The target is a DNA-binding HxlR family transcriptional regulator from Actinomycetota.

Target sequence: MTHATGPGSYTGYCPQVQFAAELIGRRWTAAIIGVLTDLGHARFKDIRCRVPGLSDRLLADRLEELEGIGVVAQCPDAIGYSITEKGRELGPILCQLAAWSDRWSTELGDRPGRRAS

Starting binder sequence: NDFLEDFRDLQVSFYRAVDDSDLESYRRYQEIRRELRAIKRAIRRILRRLPRSGSPEARRRAERELRRAYKRFKRIKRKAERLLEEIRREQN

This is the structural model for those sequences.
Amino acid sequence: MTHATGPGSYTGYCPQVQFAAELIGRRWTAAIIGVLTDLGHARFKDIRCRVPGLSDRLLADRLEELEGIGVVAQCPDAIGYSITEKGRELGPILCQLAAWSDRWSTELGDRPGRRAS
Amino acid sequence: NDFLEDFRDLQVSFYRAVDDSDLESYRRYQEIRRELRAIKRAIRRILRRLPRSGSPEARRRAERELRRAYKRFKRIKRKAERLLEEIRREQN
Repeated sequence: MTHATGPGSYTGYCPQVQFAAELIGRRWTAAIIGVLTDLGHARFKDIRCRVPGLSDRLLADRLEELEGIGVVAQCPDAIGYSITEKGRELGPILCQLAAWSDRWSTELGDRPGRRAS
Repeated sequence: NDFLEDFRDLQVSFYRAVDDSDLESYRRYQEIRRELRAIKRAIRRILRRLPRSGSPEARRRAERELRRAYKRFKRIKRKAERLLEEIRREQN
């Protein structure tokens, strides 16, 4: 087992993939990105009401995180948050995750309600 | 951490208030928010440095910087609270 994956060889572990997976895997983060991708721009209350169970405090924390890495931004000419170019690139990735989940939903355990209502 | 909790409480209060405010009030909030974020970064930077201070002089300097940063945060927080009051009053 001393050589299975070299430090400079990318055969299994990728720090970039791990970072991205941990980012989008934080509770509500994918949902917030999804809502903003659909709307382009939304006020704080509009995001919250599209994500059942999301509290104001948790939404504020997630928006602060996402703004800090440039996935979302406030704009001076419109109250609320917009998805950025960087954030829009996550949209297709999240769609593929949703498609994978939907194809295997019966075997992964039935969790209806992941889709927006 | 009391500082981080205060920061979050202000953020939530503003999100609730500015959603239904006008654009002028929103832009004033954004200016204050930029100040708050800058001071938040400054305080975190000092706090990272403080436990690694190599001499008593370096530690004392970092502690003075931290006190100045907290004083500045309190000033910005009061400015934020006054704007929040104005926005709420105008919505009535």

All structures and outcomes below are computed predictions, and none has been tested experimentally.

## Trial 1: positions 12, 26 and 27

The first trial applies Val12Tyr/Tyr26Arg/Arg27Lys to the starting binder, the initial incumbent. Val12 rests against target Asp56 and Arg57, while Tyr26 and Arg27 hold the target loop from Pro76 to Gly80. Predicted affinity is far lower. The variant cannot be placed reliably on the target, so the cause is unclear, although tyrosine may be too bulky for the valine's site.

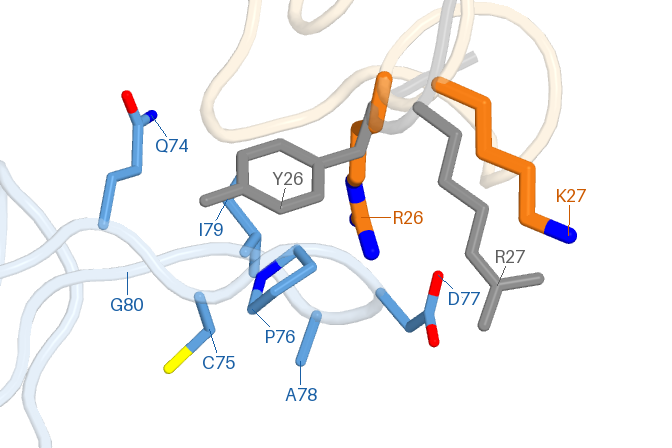
Tyr26Arg/Arg27Lys beside target residues Gln74 to Gly80, with old side chains gray, new ones orange and target residues blue. The close-ups each come from a single predicted structure, whose polar contacts are dashed; the text goes by what most predictions agree on, which may be fewer bonds.

## Trial 2: positions 7, 22 and 23

In Phe7Tyr/Asp22Ser/Leu23Glu, the outgoing Phe7 and Asp22 only graze target Glu64 and Ile79 respectively, and Leu23 lies against target Asp77. Computed binding goes down. Tyr7 gains a hydrogen bond to Glu64, but Ser22 and Glu23 make no lasting contact. Repulsion between Glu23 and the target's Asp77 may contribute.

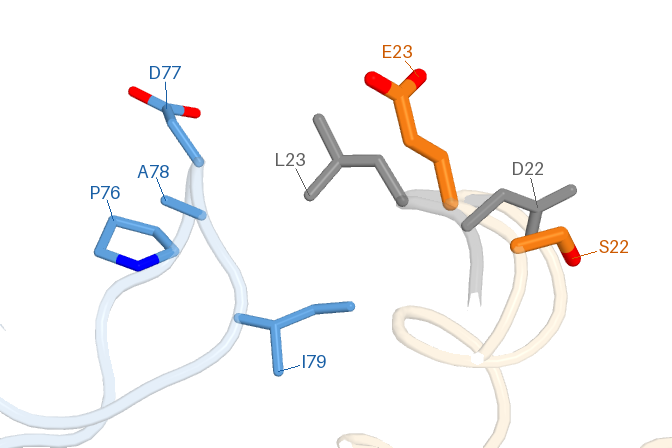
Leu23Glu/Asp22Ser near target Pro76, Asp77, Ala78 and Ile79.

## Trial 3: positions 15, 22 and 23

Tyr15Ala/Asp22Ser/Leu23Gln alters the same pair and removes a first-helix ring that contacts target Phe44 and Ala60 and hydrogen-bonds to Tyr81. Predicted affinity is about the same. Ala15 reaches only Phe44, and Ser22 and Gln23 skim the target loop. The tyrosine may contribute little, or a new salt bridge from binder Asp20 to target Arg43 may offset its loss.

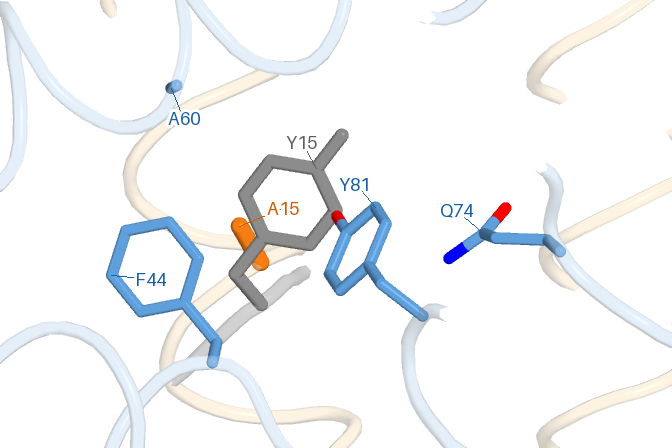
Tyr15Ala with target Phe44, Ala60, Gln74 and Tyr81.

## Trial 4: position 33

Arg33Leu replaces a second-helix arginine that bridges target Glu64 and Glu67, lies against Gln74 and hydrogen-bonds to Tyr81. The variant is expected to be a weaker binder. Leu33 merely brushes Gln74, and binder Gln11 and Tyr29 lose hydrogen bonds to the target. The acidic patch probably lacks enough positive charge nearby.

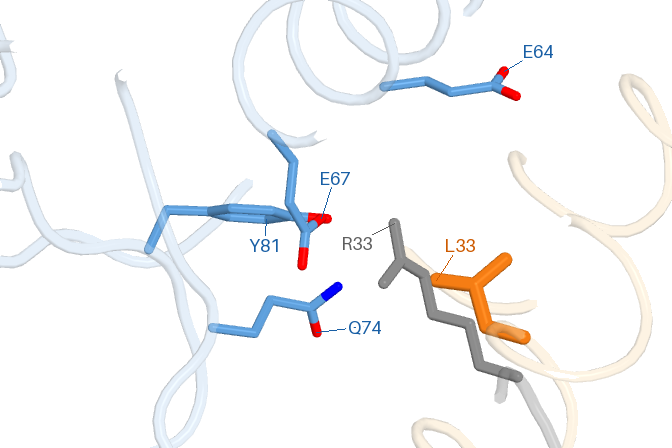
Arg33Leu with target Glu64, Glu67, Gln74 and Tyr81.

## Trial 5: positions 15, 16 and 40

Tyr15Arg/Arg16Lys/Lys40Ser changes the tyrosine beside target Phe44, along with Arg16 and Lys40, which pair with target Asp56 and Glu64 respectively. Predicted affinity is higher, and this variant becomes the incumbent.

Arg15 keeps the contacts with target Phe44, Ala60 and Tyr81, reaches Leu63, and forms salt bridges with Glu64 and Glu67. Arginine plausibly suits this site because its hydrocarbon stem covers nonpolar surface while its charged tip meets the acids. Lys16 retains the Asp56 bridge and adds packing against Phe44, whereas Ser40 makes no stable contact. This trial alone cannot divide the credit.

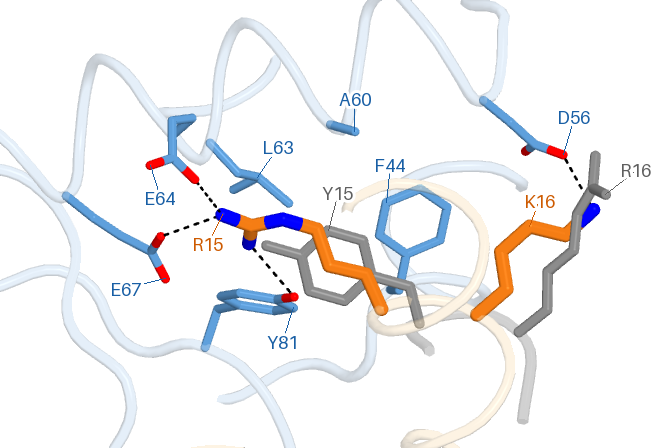
Tyr15Arg/Arg16Lys among target Phe44, Asp56, Ala60, Leu63, Glu64, Glu67 and Tyr81.

## Trial 6: positions 15, 23 and 33

Arg15Leu/Leu23Gln/Arg33Thr replaces both arginines that pair with target Glu64 and Glu67, plus the leucine resting on target Asp77 and Ile79. Computed binding goes down. Leu15 still lies against Phe44, Ala60 and Tyr81, but Gln23 only skims the loop and Thr33 disengages. Nonpolar packing apparently cannot make up for the lost charge pairing.

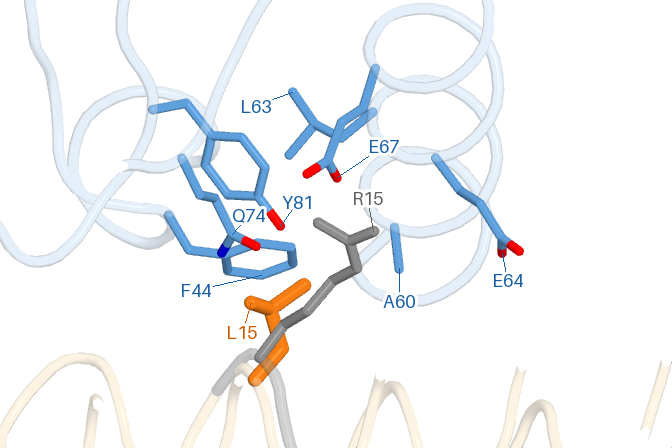
Arg15Leu with target Phe44, Ala60, Leu63, Glu64, Glu67, Gln74 and Tyr81.

## Trial 7: position 16

Lys16Glu reverses the charge of a residue that leans on target Phe44 and bridges Asp56. The result is expected to be a much weaker binder. Glu16 finds a salt bridge with target Arg48, but leaves Phe44 and sits close to Asp56. Turning that attraction into repulsion probably outweighs the new bridge.

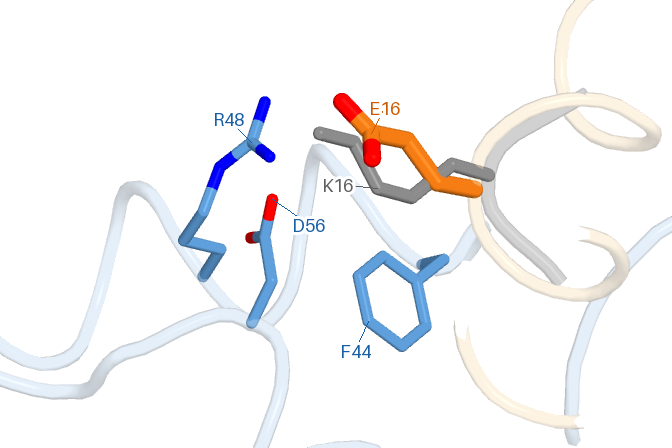
Lys16Glu with target Phe44, Arg48 and Asp56.

## Trial 8: positions 19, 22 and 23

In Asp19Gln/Asp22Glu/Leu23Val, the outgoing Asp19 hydrogen-bonds to the backbone of target Phe44 and Lys45, while Asp22 and Leu23 border target Ile79. Predicted affinity is lower. Gln19 keeps the bond to Lys45 but loses that to Phe44, and Glu22 and Val23 only graze Ile79. A short carboxylate may fit these backbone amides better, though the reduced packing at position 23 could also matter.

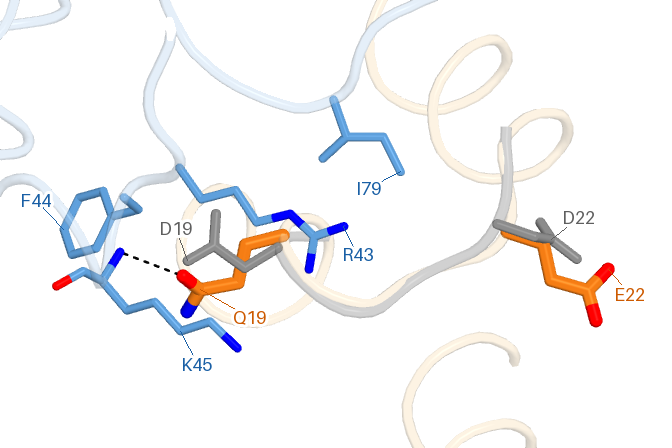
Asp19Gln/Asp22Glu with target Arg43, Phe44, Lys45 and Ile79.

## Trial 9: position 11

Gln11Asn shortens a first-helix side chain that now has only marginal contact with target Glu64. Computed binding goes up, and the swap is carried forward. Asn11 hydrogen-bonds to the backbone of target Ala60, and binder Arg37 gains a bridge to target Glu67. The shorter amide seems to have the right reach for a fixed backbone partner.

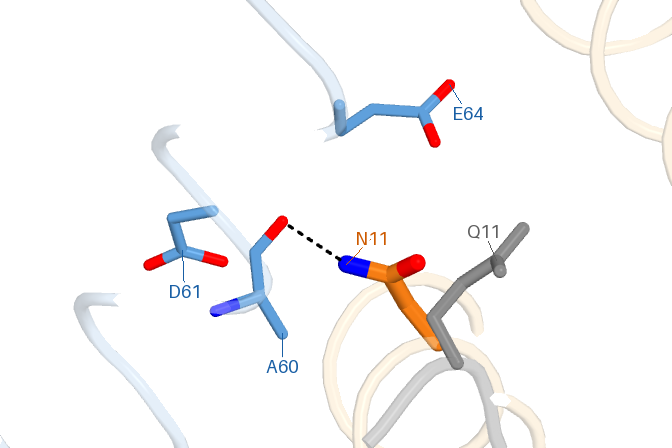
Gln11Asn with target Ala60, Asp61 and Glu64.

## Trial 10: positions 8, 12 and 26

Arg8Tyr/Val12Lys/Tyr26His replaces the partner of target Asp61, the valine against target Asp56, Arg57 and Ala60, and the tyrosine bonded to the backbone of target Cys75, Ala78 and Gly80. Predicted affinity falls sharply. Tyr8 loses the salt bridge, and His26 holds only Cys75 and Ile79. Lys12 keeps the valine's neighbours but puts positive charge beside Arg57, a possible cost that is not isolated here.

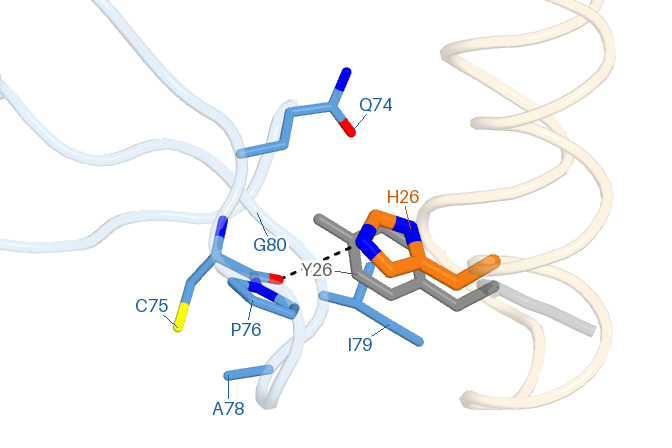
Tyr26His with target Gln74, Cys75, Pro76, Ala78, Ile79 and Gly80.

## Trial 11: positions 8, 12 and 19

Arg8His/Val12Ile/Asp19Asn revisits that arginine and valine, together with the aspartate on the backbone of target Phe44 and Lys45. This design is expected to be a weaker binder. His8 hydrogen-bonds to target Arg57 and Asp61, Ile12 loses touch with Asp56, and Asn19 preserves the backbone bonds. The loss may reflect a poorer fit at position 12 or the missing charge at position 19.

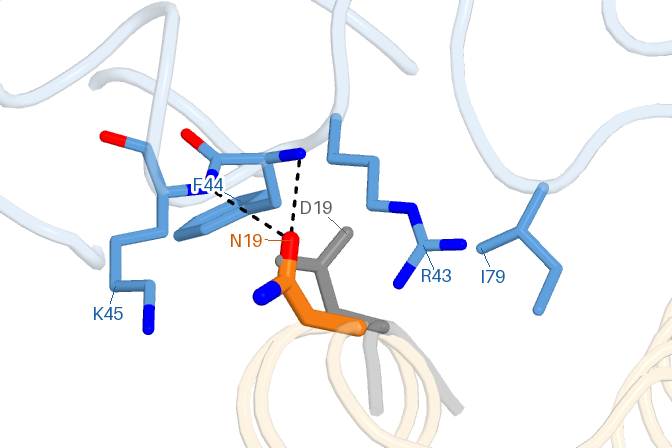
Asp19Asn with target Arg43, Phe44, Lys45 and Ile79.

## Trial 12: positions 4, 33 and 37

Leu4Glu/Arg33Leu/Arg37Ile changes a leucine with no regular target contact and two arginines that each bridge target Glu64 and Glu67. Predicted affinity is higher, and all three swaps enter the incumbent.

Glu4 stays off the target, Leu33 grazes Gln74, and Ile37 settles against Glu64. Binder Arg41 and Arg44 take over pairing with Glu64, while Arg15 retains Glu67. Arg33Leu was costly alone in trial 4, before Arg15 was present. With other arginines now serving the acids, the swaps may relieve crowding of positive charge, though their separate effects are unknown.

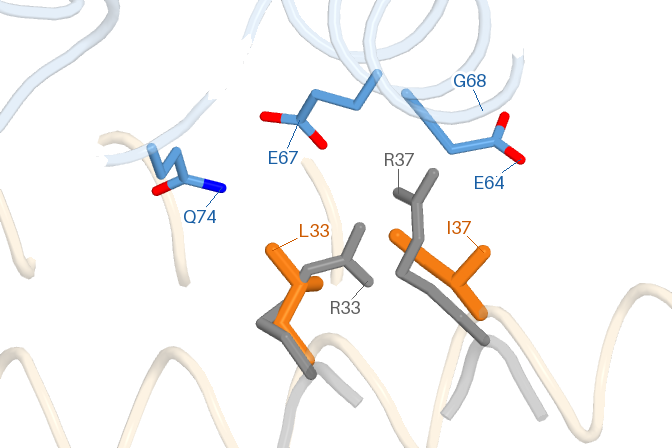
Arg37Ile/Arg33Leu with target Glu64, Glu67, Gly68 and Gln74.

## Trial 13: position 15

Arg15Tyr restores the original residue in place of the arginine that contacts target Phe44, Ala60, Leu63, Glu67 and Tyr81. Computed binding goes down steeply. Tyr15 lies against Phe44, Ala60 and Tyr81 but cannot form the Glu67 bridge, and binder Asn11 loses its bond to Ala60. With Arg33 and Arg37 gone, the charge at position 15 probably matters more.

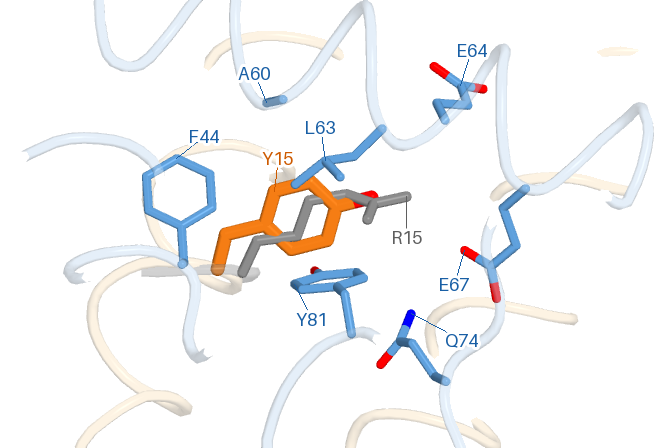
Arg15Tyr with target Phe44, Ala60, Leu63, Glu64, Glu67, Gln74 and Tyr81.

## Trial 14: position 26

Tyr26Ala removes a ring that nestles against target Pro76, Ala78 and Ile79 and hydrogen-bonds to that loop's backbone. Predicted affinity is essentially unchanged, and the incumbent stays. Ala26 touches only Ile79. The tyrosine's extensive contacts appear to add little, suggesting that its loss alone does not explain trials 1 and 10.

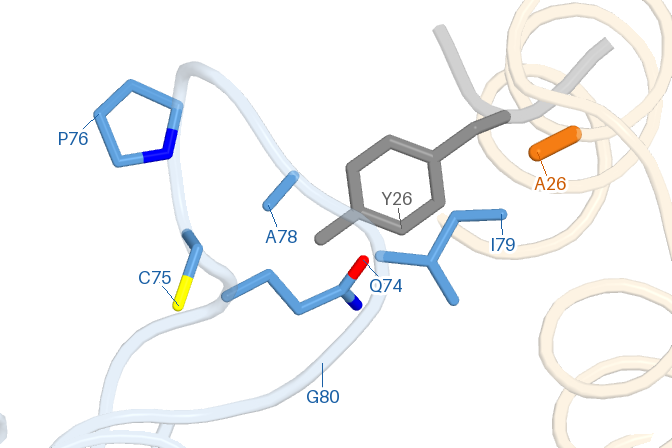
Tyr26Ala with target Gln74, Cys75, Pro76, Ala78, Ile79 and Gly80.

## Trial 15: position 15

Arg15Ala truncates the side chain spanning target Phe44, Leu63 and Glu67. The variant is expected to be a weaker binder. Ala15 retains only Phe44, again pointing to the value of arginine's reach and charge. Tyrosine cost more than alanine, perhaps because its ring also disturbs the neighbouring binder Asn11 and Val12.

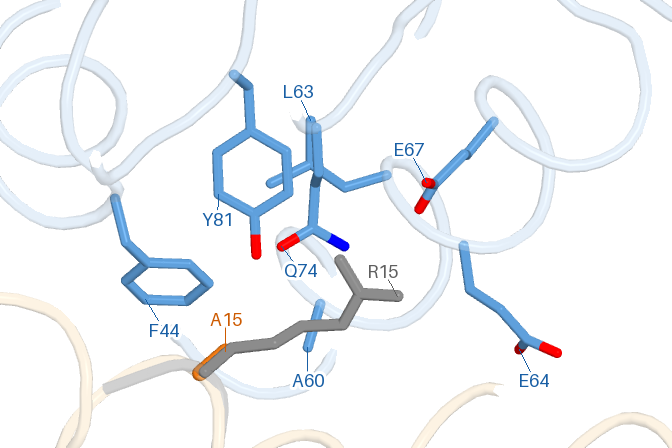
Arg15Ala with target Phe44, Ala60, Leu63, Glu64, Glu67, Gln74 and Tyr81.

## Trial 16: position 9

Asp9Glu lengthens a first-helix acid that bridges target Arg57. Computed binding holds about level, and Asp9 is retained. Glu9 scarcely reaches Arg57, but binder Glu5 pairs with it instead and may compensate.

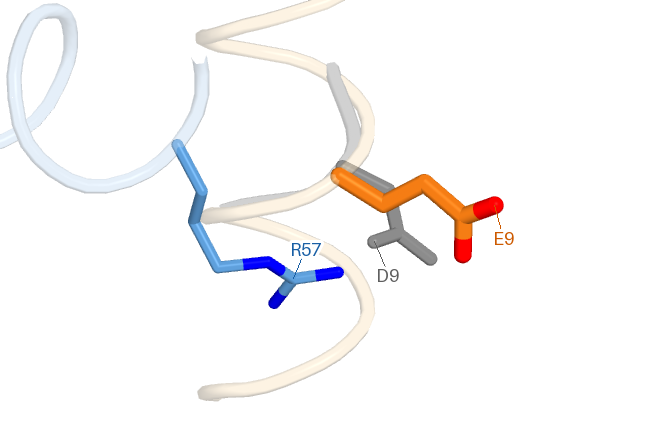
Asp9Glu beside target Arg57.

## Trial 17: position 9

Asp9Val removes the charge from the same partner of target Arg57. Predicted affinity is much the same, leaving the incumbent in place. Val9 makes no lasting contact and no substitute bridge appears, so this pairing seems dispensable.

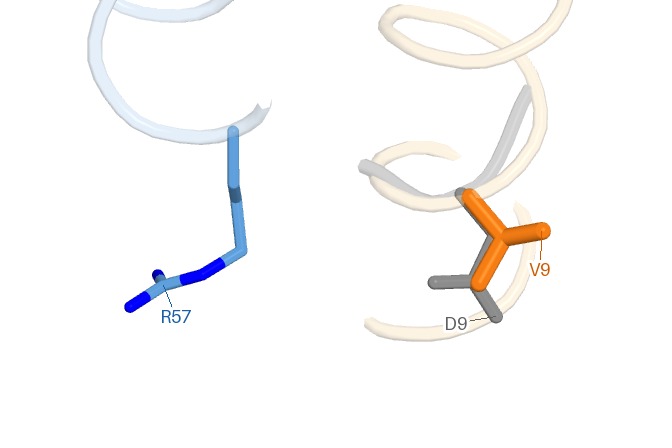
Asp9Val beside target Arg57.

## Trial 18: positions 7, 19 and 41

Phe7Met/Asp19Leu/Arg41Ile replaces the phenylalanine and arginine contacting target Glu64, and the aspartate bonded to the backbone of target Phe44 and Lys45. The design is expected to be a far weaker binder, and no dependable bound arrangement emerges. A leucine side chain cannot accept hydrogen bonds, which may leave those backbone amides unsatisfied, but the other swaps could share the blame.

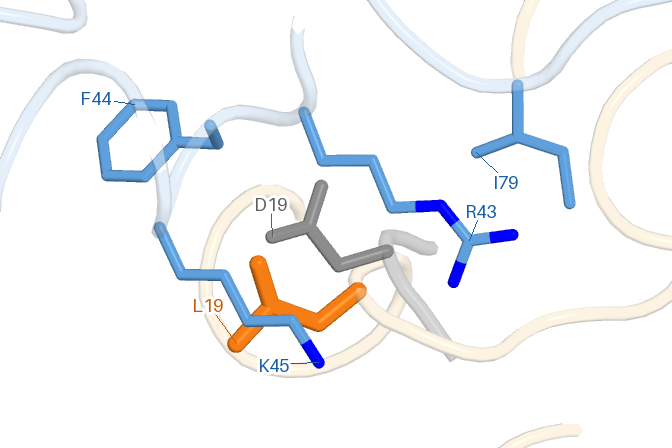
Asp19Leu, overlaid on the incumbent's pose, with target Arg43, Phe44, Lys45 and Ile79.

## Trial 19: positions 7, 8 and 23

Phe7His/Arg8Ser/Leu23Pro changes residues that contact target Glu64, Arg57 and Asp61, and Asp77, respectively. Computed binding shows no clear change, so the incumbent stands. His7 and Ser8 hydrogen-bond to Glu64 and Arg57 respectively, while Pro23 loses contact. Losing the Asp61 bridge may be balanced by these bonds and by removing a like charge beside Arg57.

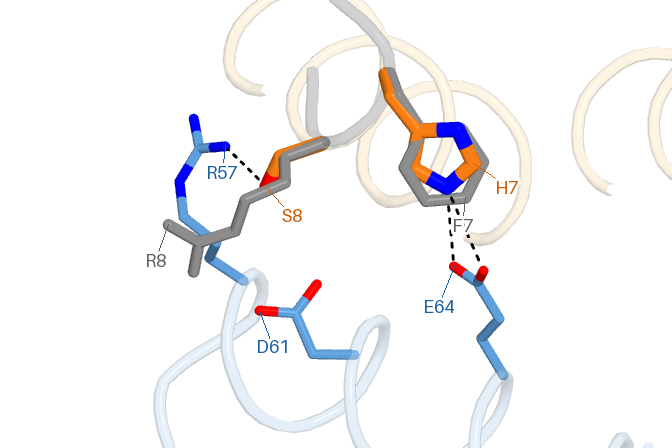
Arg8Ser/Phe7His with target Arg57, Asp61 and Glu64.

## What the predictions favor

The best design comes from trial 12 and carries Leu4Glu/Gln11Asn/Tyr15Arg/Arg16Lys/Arg33Leu/Arg37Ile/Lys40Ser. Its predicted affinity is far higher than that of the starting binder, and its interface is modelled with confidence.

Final binder sequence: NDFEEDFRDLNVSFRKAVDDSDLESYRRYQEILRELIAISRAIRRILRRLPRSGSPEARRRAERELRRAYKRFKRIKRKAERLLEEIRREQN

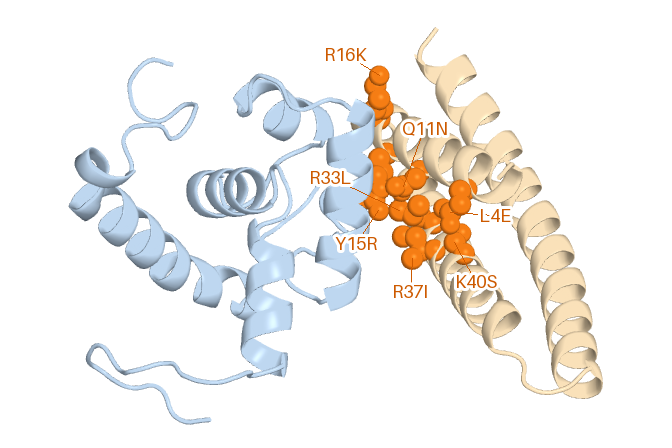
The final complex, with the target pale blue, the binder pale orange and side chains that differ from the start as orange spheres.

The predictions favor an interface carried by the binder's first helix. Single swaps support arginine at position 15, crossing target Phe44 and Leu63 to reach Glu67; a positive residue at 16, facing Asp56; and asparagine at 11, bonding to the Ala60 backbone. Combined swaps suggest, less firmly, keeping a compact valine at 12 and aspartate at 19 against the backbone of target Phe44 and Lys45.

On the second helix, nonpolar residues at 33 and 37 are favored in a setting where binder Arg15, Arg41 and Arg44 serve the target's glutamates. Positions 9 and 26 tolerate the single swaps tried, and 7, 8 and 23 can change together. The predictions disfavor an acid at 16, tyrosine or alanine in place of Arg15, and removing positive charge from around target Glu64 and Glu67 without a replacement.